Q: Which surface of the target does the binder cover? The target is an HRDC domain-containing protein from Alistipes, possibly just one domain of it, and the binder is a 77-residue minibinder.

Target sequence: MKIKTFEIGFASGRRELDEDVVNAFLSGVEVARIESVVLPDRDVWAVAVMYEERAKERPSARKSEKISFEKGCDISEEEQERFDALRIWRNERARDLGYEAYMVASNDALLSVAKCPVETADDLLKIKGFGPRKVELYGEEIVALLNSI

Starting binder: NNLERMPEYSPQEQGFLMRIIDFLAEEVRRARRRYLRLRDAHRAAHGVGDDDDVSDELLAASKAYLEARDNLEEVQQ

A model of the two together, with the target as the first chain:
Amino acid sequence: MKIKTFEIGFASGRRELDEDVVNAFLSGVEVARIESVVLPDRDVWAVAVMYEERAKERPSARKSEKISFEKGCDISEEEQERFDALRIWRNERARDLGYEAYMVASNDALLSVAKCPVETADDLLKIKGFGPRKVELYGEEIVALLNSI
Amino acid sequence: NNLERMPEYSPQEQGFLMRIIDFLAEEVRRARRRYLRLRDAHRAAHGVGDDDDVSDELLAASKAYLEARDNLEEVQQ
Repeated sequence: MKIKTFEIGFASGRRELDEDVVNAFLSGVEVARIESVVLPDRDVWAVAVMYEERAKERPSARKSEKISFEKGCDISEEEQERFDALRIWRNERARDLGYEAYMVASNDALLSVAKCPVETADDLLKIKGFGPRKVELYGEEIVALLNSI
Repeated sequence: NNLERMPEYSPQEQGFLMRIIDFLAEEVRRARRRYLRLRDAHRAAHGVGDDDDVSDELLAASKAYLEARDNLEEVQQ
């Protein structure tokens, strides 16, 4: 579930442009709820759209090229050391947040990090299980951990 | 909290925000129920605290639950 907000001005010419922006957005998503309110001191409608991405436009479908490794793949001694350190970090982070371990990162996602060159937080975006939000939350910690080994 | 911050908004703005909050709170409840059902099934099959063989469905449900919580928290700021 995602949310996006818009303003639609009442002024002639502006309203049609703002409506076109909203309608273009609505045609690209699966809408769950729309809420609106008049803001008369600003001569606009405020609109909140609660929506889902379309299946064909979902990041996983669009980014099926992301790096992924599974349990049982060949692992070097160095990769095993990285993986073990990542699991310890992940388990401590999950405990501190009150989450299950896989809510922070799955074992497969951590295995993929252990096997890939990760020098910056943005390098994690190449890895299945690491979207922009997880990189924002955990990326710098992961890089610092890997550099400390 | 949200109720104490709403006096700075017009009655129309308060109604608008409350309708969004109510919808997102129901989304959190729905996503939590689905997540807990899948988590409990995983625990029954693999044991409590087992982080191996986590299904794509359980991962997706956990992500949806956390996203629903984030959406509600963001609006309540």

A: It covers two patches. The binder's second helix crosses a sheet carrying the target's Glu35, Val37 and Met50. That helix's far end, the following loop and the third helix surround the target's Tyr102 and Met103, in a helical region. All structures and binding outcomes here are computed, not measured. Each candidate carries mutations in the binder and is compared with the reference, the best design so far.

Q: How would you describe the impact of histidine in place of Phe16?

A: Negative, the prediction says. Phe16, in the second helix, lies against the target's Glu35, Ser36, Val37 and Ala48. With histidine the binder has no reliable placement, perhaps because a smaller, more polar ring suits this partly hydrophobic patch poorly.

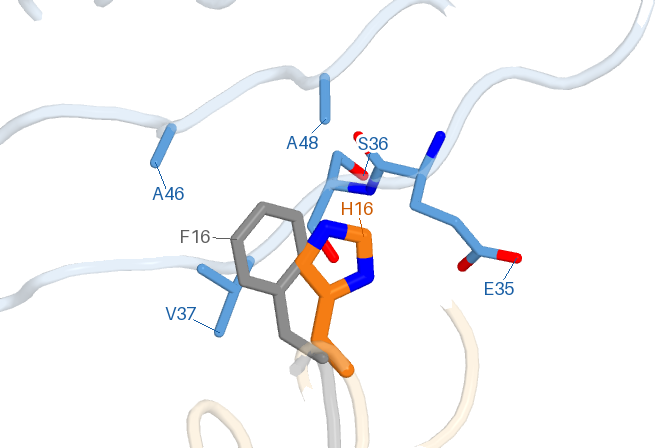
Histidine in place of Phe16, laid onto the earlier pose near the target's Glu35, Ser36, Val37 and Ala48, with the old side chain gray, the new one orange and target residues blue. Here and below, any dashes link polar atoms that lie close in one sampled model; a bond that most other predictions lack is treated as absent in the text.

Q: Leucine in place of Glu13: good idea or bad?

A: Neither; predicted binding holds about steady. Glu13, in the same helix, rests against the target's Leu39, whereas leucine only grazes Val37. Neither contact seems to matter much.

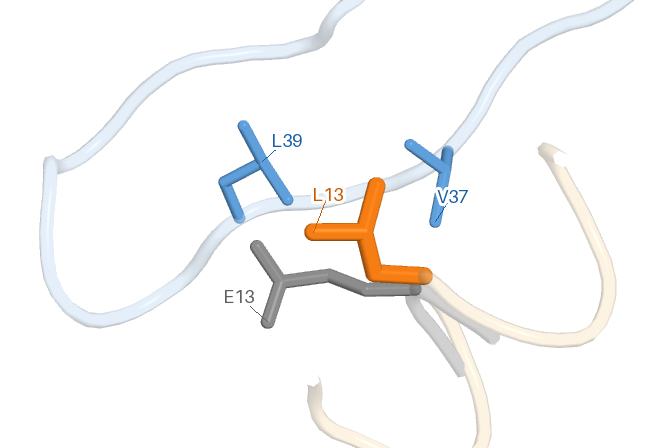
Leucine in place of Glu13, with the target's Val37 and Leu39.

Q: Can alanine in place of Leu58 be regarded as beneficial?

A: No, it is predicted to be highly detrimental. Leu58, in the third helix, presses against the target's Tyr102. Alanine is probably too short to support that ring, and the binder's position becomes uncertain.

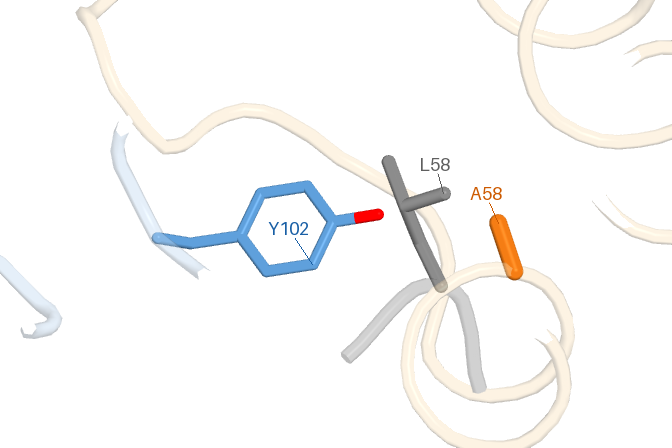
Alanine in place of Leu58, with the target's Tyr102.

Q: Is the candidate with proline in place of Val54 a better binder than the reference?

A: No, they are predicted to be on par. Both residues touch the target's Tyr102 from the loop. The binder's Asp50 gains salt bridges to the target's Arg87 and Arg90 and a hydrogen bond to Asn91, while Asp51 loses the target's Ala101 and Asp52 its Asn107. These changes may cancel out.

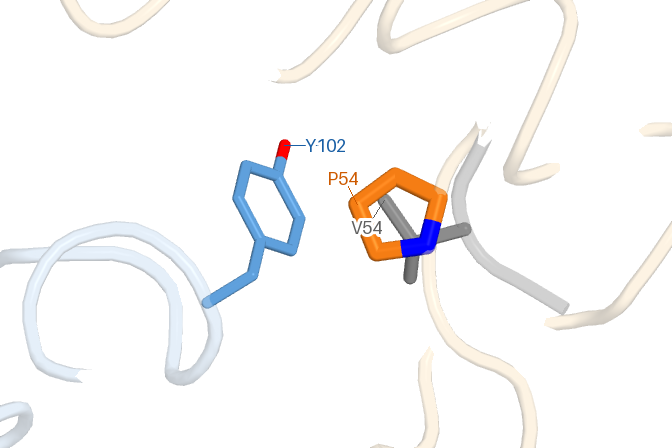
Proline in place of Val54, with the target's Tyr102.

Q: Does alanine in place of Asp50 help or hurt?

A: It helps predicted binding, so this candidate becomes the reference. Asp50 has no stable target contact, alanine only brushes the target's Tyr102, and the binder's Asp51 loses contact with Ala101. The contacts don't explain the gain, though removing a charge might ease repulsion within this acidic loop.

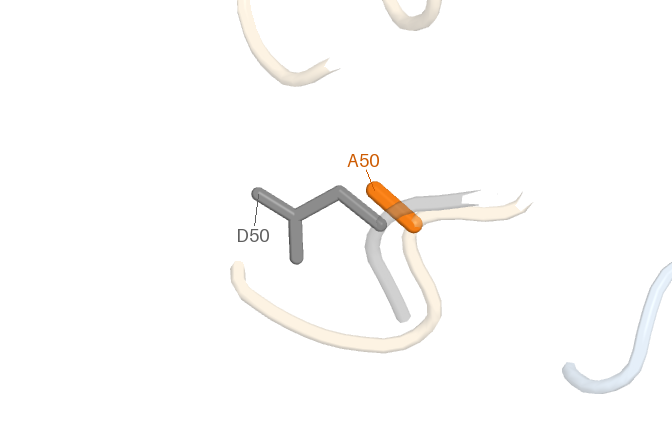
Alanine in place of Asp50, with no target residue close enough to draw.

Q: Lysine in place of Arg19, with arginine in place of Gly49: keep or toss?

A: Toss; predicted binding worsens sharply. Arg19, in the second helix, forms a salt bridge with the target's Glu35 and a hydrogen bond to the Ser36 backbone. Lysine still touches Glu35 but makes neither bond. In the loop, Arg49 finds no lasting partner where glycine skims the target's Glu100, and the binder's Asp51 loses its bridge to Arg87. Either mutation could be responsible.

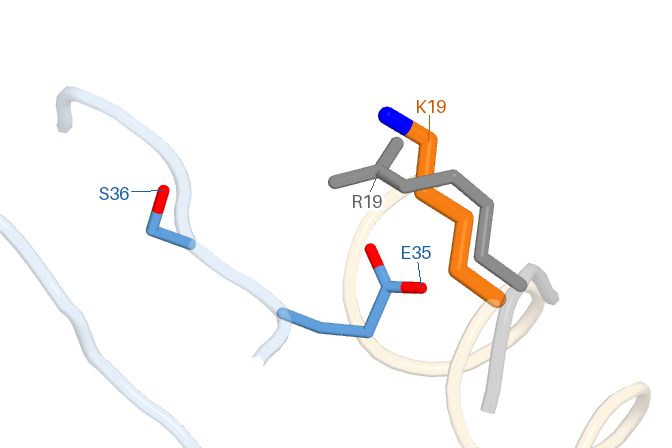
Lysine in place of Arg19, with the target's Glu35 and Ser36.

Q: What is the impact of glutamine in place of Phe23, with isoleucine in place of Leu66?

A: Strongly negative, by prediction. Phe23, in the second helix, covers the target's Met1, Arg33 and Met50. Glutamine hydrogen-bonds to Arg33 but loses Met1, and the binder's Ile20 and Leu24 both leave Met50. In the third helix, isoleucine keeps the target's Met103 but drops Tyr99. Lost hydrophobic contact is a plausible cause at either site.

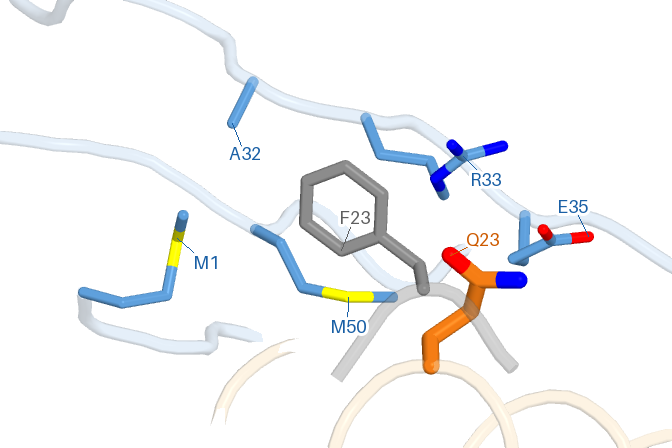
Glutamine in place of Phe23, with the target's Met1, Arg33 and Met50.

Q: Is leucine in place of Asp51 a good idea or a bad one?

A: Bad; predicted binding drops steeply. In the reference, this loop aspartate forms salt bridges with the target's Arg87 and Arg90, while its backbone hydrogen-bonds to Asn107. Leucine cannot pair with those charges, which may be why no dependable complex emerges.

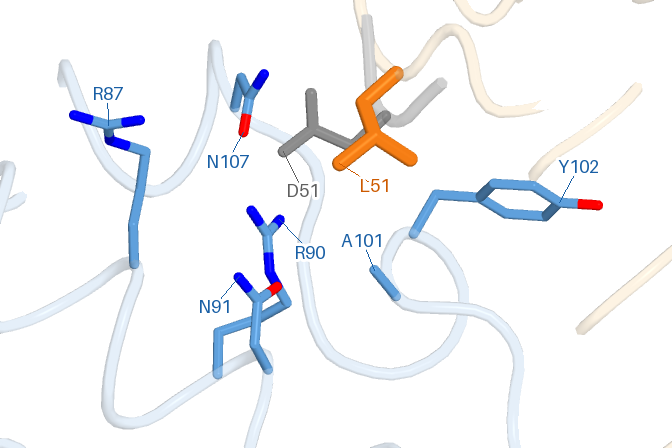
Leucine in place of Asp51, with the target's Arg87, Arg90 and Asn107.

Q: Is methionine in place of Leu58 beneficial?

A: No, the modelled effect is very detrimental. Methionine still meets the target's Tyr102, but the binder's Ser62 no longer does, and Asp52 loses its bridge to the target's Lys71. New bonds to the target's Asn107 and Lys128 don't compensate. Leucine's shape may matter as much as its hydrophobicity.

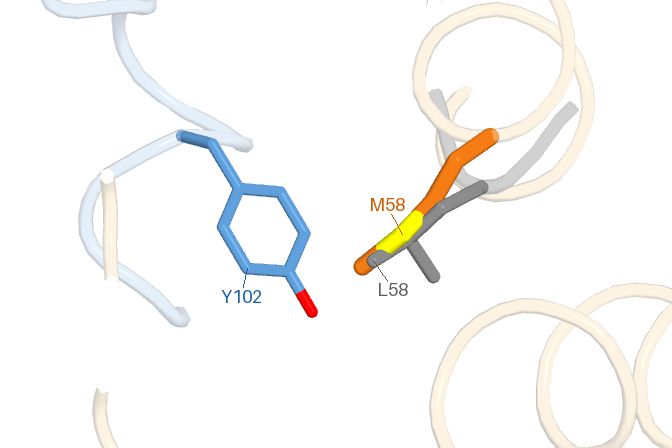
Methionine in place of Leu58, with the target's Tyr102.

Q: Does isoleucine in place of Asn71 make a better binder?

A: No, the two are computed to be about equal. Asn71, late in the third helix, hydrogen-bonds to the backbone of the target's Met1 and touches Ile3. Isoleucine keeps only the Ile3 contact, so that bond appears dispensable.

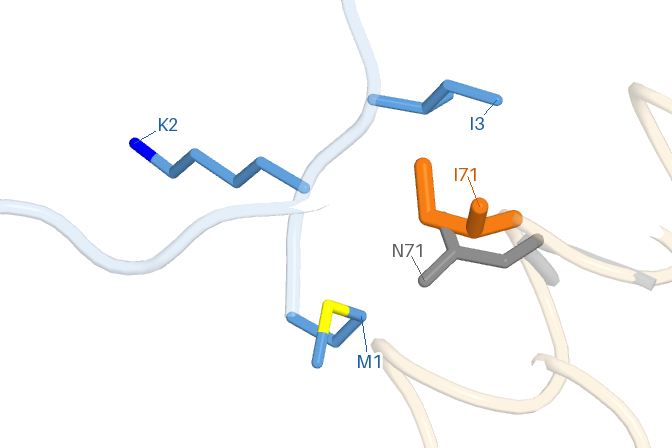
Isoleucine in place of Asn71, with the target's Met1, Lys2 and Ile3.

Q: Does tryptophan in place of Ala50, with isoleucine in place of Leu58, help or hurt?

A: It hurts predicted binding badly. Both original residues reach the target's Tyr102, alanine only faintly, and the candidate cannot be placed with confidence. Tryptophan may crowd the loop, or isoleucine's branching may fit the ring poorly; their effects aren't separable.

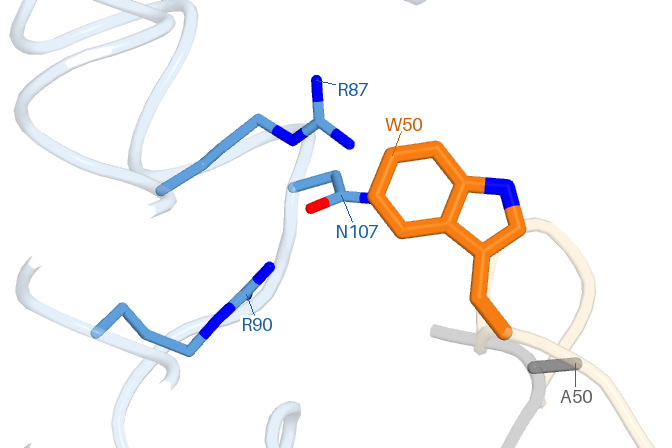
Tryptophan in place of Ala50, with the target's Arg87, Arg90 and Asn107.

Q: Alanine in place of Gly49, with arginine in place of Leu58: keep or toss?

A: Toss; binding is expected to be far weaker. No trustworthy pose remains. Arginine puts a charge where leucine meets the target's Tyr102, and alanine may restrict the loop near the target's Glu100. The result fits a need for Leu58, though either mutation could contribute.

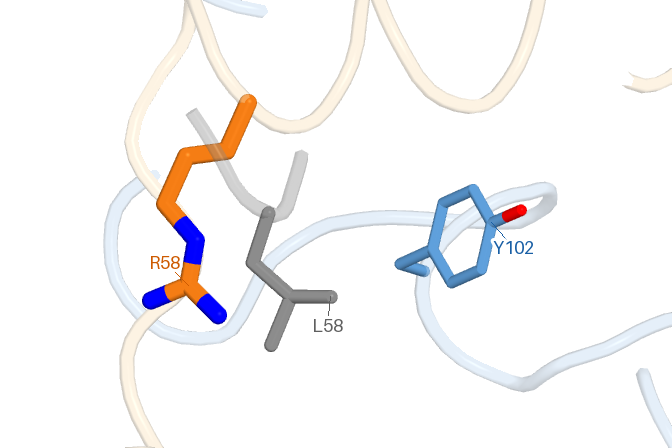
Arginine in place of Leu58, with the target's Tyr102.

Q: How would you describe the impact of leucine in place of Phe16, with glutamate in place of Asn71?

A: Negligible, by prediction. Leucine keeps the target's Glu35, Ser36 and Val37 but loses Ala46 and Ala48. Glutamate still touches the target's Ile3, without the bond to Met1. In this pairing, a hydrophobic side chain without a ring seems sufficient at position 16.

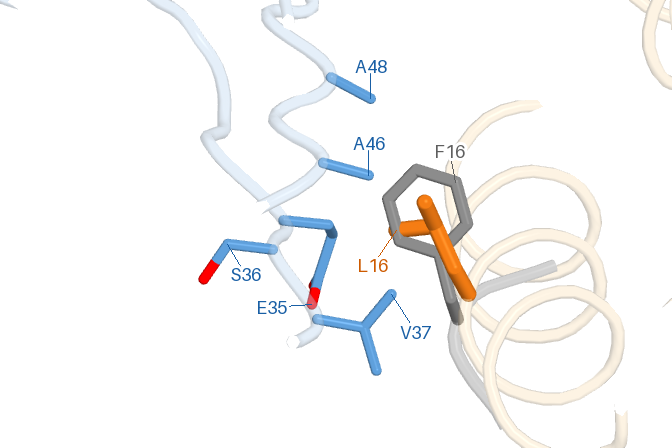
Leucine in place of Phe16, with the target's Glu35, Ser36, Val37, Ala46 and Ala48.

Q: Phenylalanine in place of Tyr35: good idea or bad?

A: Good; predicted affinity rises, and this candidate, which retains Ala50, becomes the reference. The ring, in the second helix, still sits against the target's Tyr102 and Met103, losing only the hydrogen bond to Tyr102. Perhaps that bond doesn't repay the cost of taking a hydroxyl out of water.

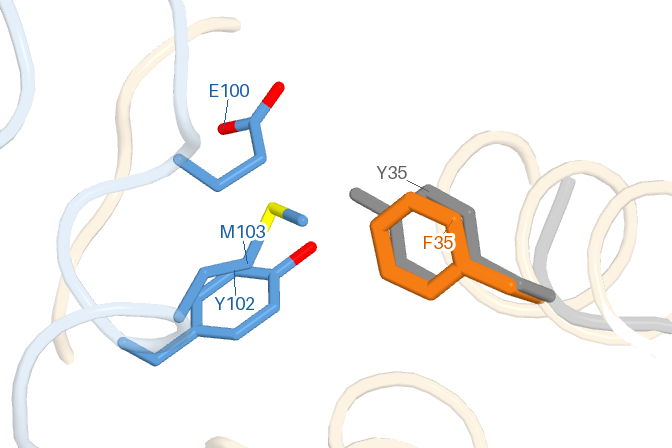
Phenylalanine in place of Tyr35, with the target's Glu100, Tyr102 and Met103.

Q: Can tryptophan in place of Asp51 be regarded as beneficial?

A: No, it is computed to be severely detrimental. Tryptophan leans on the target's Ala101 and Tyr102 but gives up the bonds to Arg87, Arg90 and Asn107. As with leucine, hydrophobic bulk seems a poor substitute for negative charge.

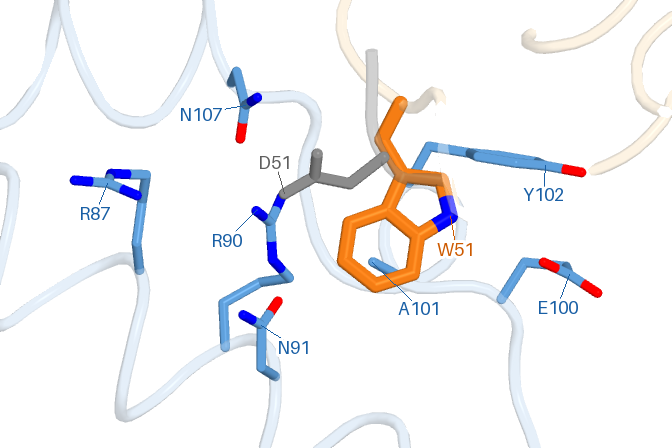
Tryptophan in place of Asp51, with the target's Arg87, Arg90, Ala101, Tyr102 and Asn107.

Q: Is the candidate with lysine in place of Arg43 a better binder?

A: No, it is predicted to be poorer. Both residues form a salt bridge from the second helix to the target's Glu100, although the binder's Leu59 now loses the target's Ser106. The contacts don't fully explain the drop; arginine's broader charged group may hold the geometry better.

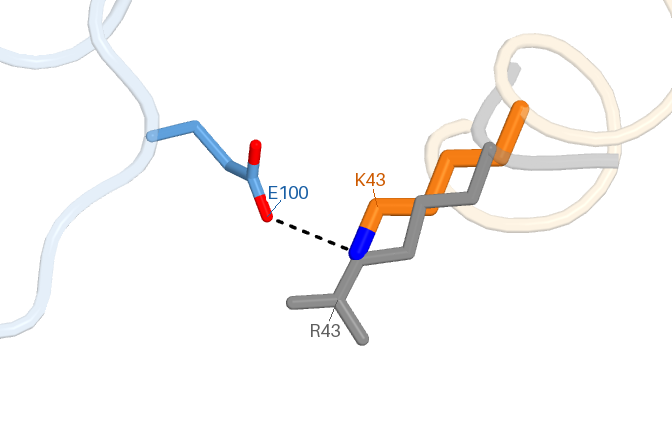
Lysine in place of Arg43, with the target's Glu100.

Q: Does threonine in place of Leu59, with arginine in place of Glu67, help or hurt?

A: It hurts, according to the prediction. Both sit in the third helix. Leu59 contacts the target's Tyr102 and Ser106, while threonine holds neither. Glu67 just reaches the target's Met1 and Lys2, and arginine only Met1. Losing leucine's contacts is a plausible cause, but the arginine may contribute.

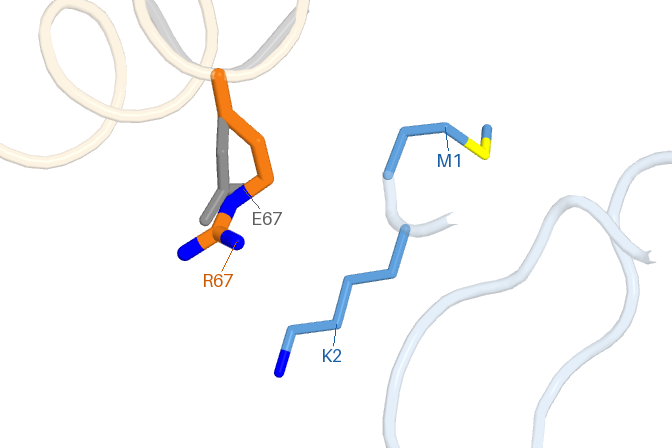
Arginine in place of Glu67, with the target's Met1 and Lys2.

Q: Tyrosine in place of Phe16, with aspartate in place of Lys63: keep or toss?

A: Keep; predicted binding improves, and both join Ala50 and Phe35 in the reference. Tyrosine preserves phenylalanine's contacts on the sheet and adds the target's Ala46. In the third helix, Lys63 has no steady partner, whereas aspartate forms a salt bridge with the target's Lys134. The binder's Asp56 also gains a bridge to the target's Lys128, and Leu66 reaches Arg133. Better charge matching may help, but neither mutation can be credited alone.

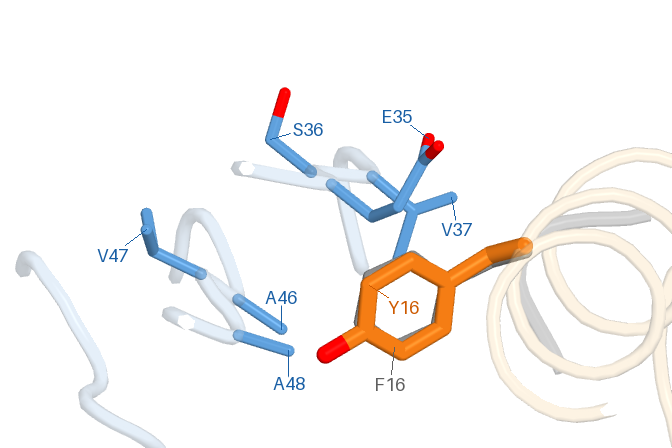
Tyrosine in place of Phe16, with the target's Glu35, Ser36, Val37, Ala46 and Ala48.

Q: What is the impact of tyrosine in place of Asp56, with serine in place of Leu59?

A: Negative, as modelled. In the third helix, tyrosine trades the salt bridge with the target's Lys128 for simple contact. Serine loses the target's Tyr102 and hardly reaches Ser106, much like threonine. The binder's Arg39 and Tyr65 also lose the target's Glu100 and Met103, respectively. Either mutation could account for the decline.

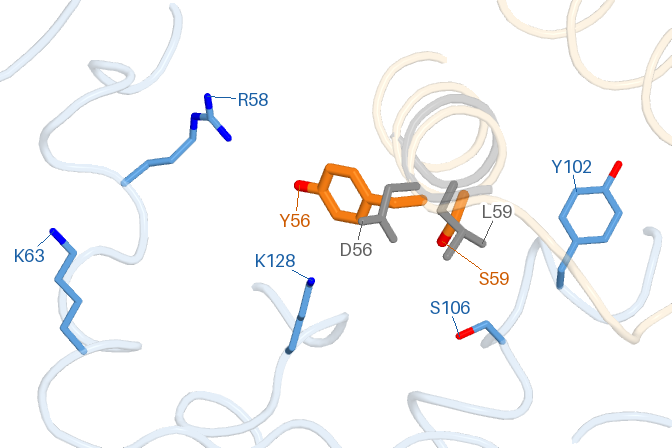
Tyrosine in place of Asp56 and serine in place of Leu59, with the target's Tyr102, Ser106 and Lys128.

Q: Which design comes out best overall?

A: The one with alanine in place of Asp50, phenylalanine in place of Tyr35, tyrosine in place of Phe16 and aspartate in place of Lys63. It is predicted to bind far better than the start, with a confidently modelled interface.

Its sequence: NNLERMPEYSPQEQGYLMRIIDFLAEEVRRARRRFLRLRDAHRAAHGVGADDDVSDELLAASDAYLEARDNLEEVQQ

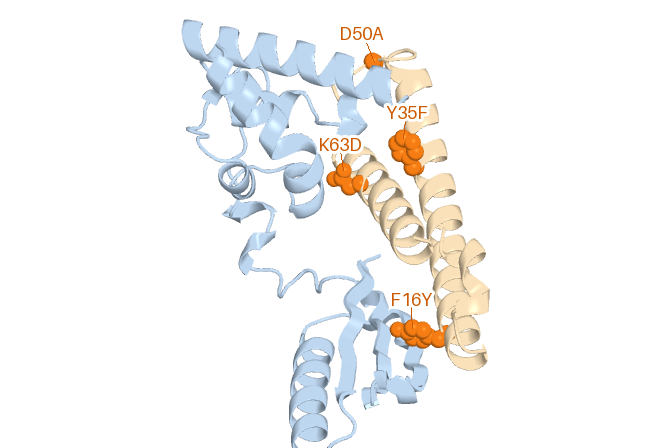
The final complex, with the target pale blue, the binder pale orange and side chains that differ from the start as orange spheres.

Q: What does this target want from a binder?

A: Around the target's Tyr102 and Met103, the predictions favor hydrophobic side chains: leucine specifically at binder position 58, phenylalanine at 35 and probably leucine at 59. Over the sheet they favor a hydrophobic or large aromatic residue at 16 and, on evidence from paired mutations, Phe23 and Arg19.

They also favor matched charges: the binder's Asp51 facing the target's Arg87 and Arg90, Arg43 facing Glu100, and possibly Asp56 and Asp63 facing Lys128 and Lys134. Alanine is preferred to aspartate at binder position 50, while 13, 54 and 71 look tolerant. The predictions advise against replacing Leu58, putting hydrophobic bulk at 51 or histidine at 16, and assuming that lysine can stand in for arginine.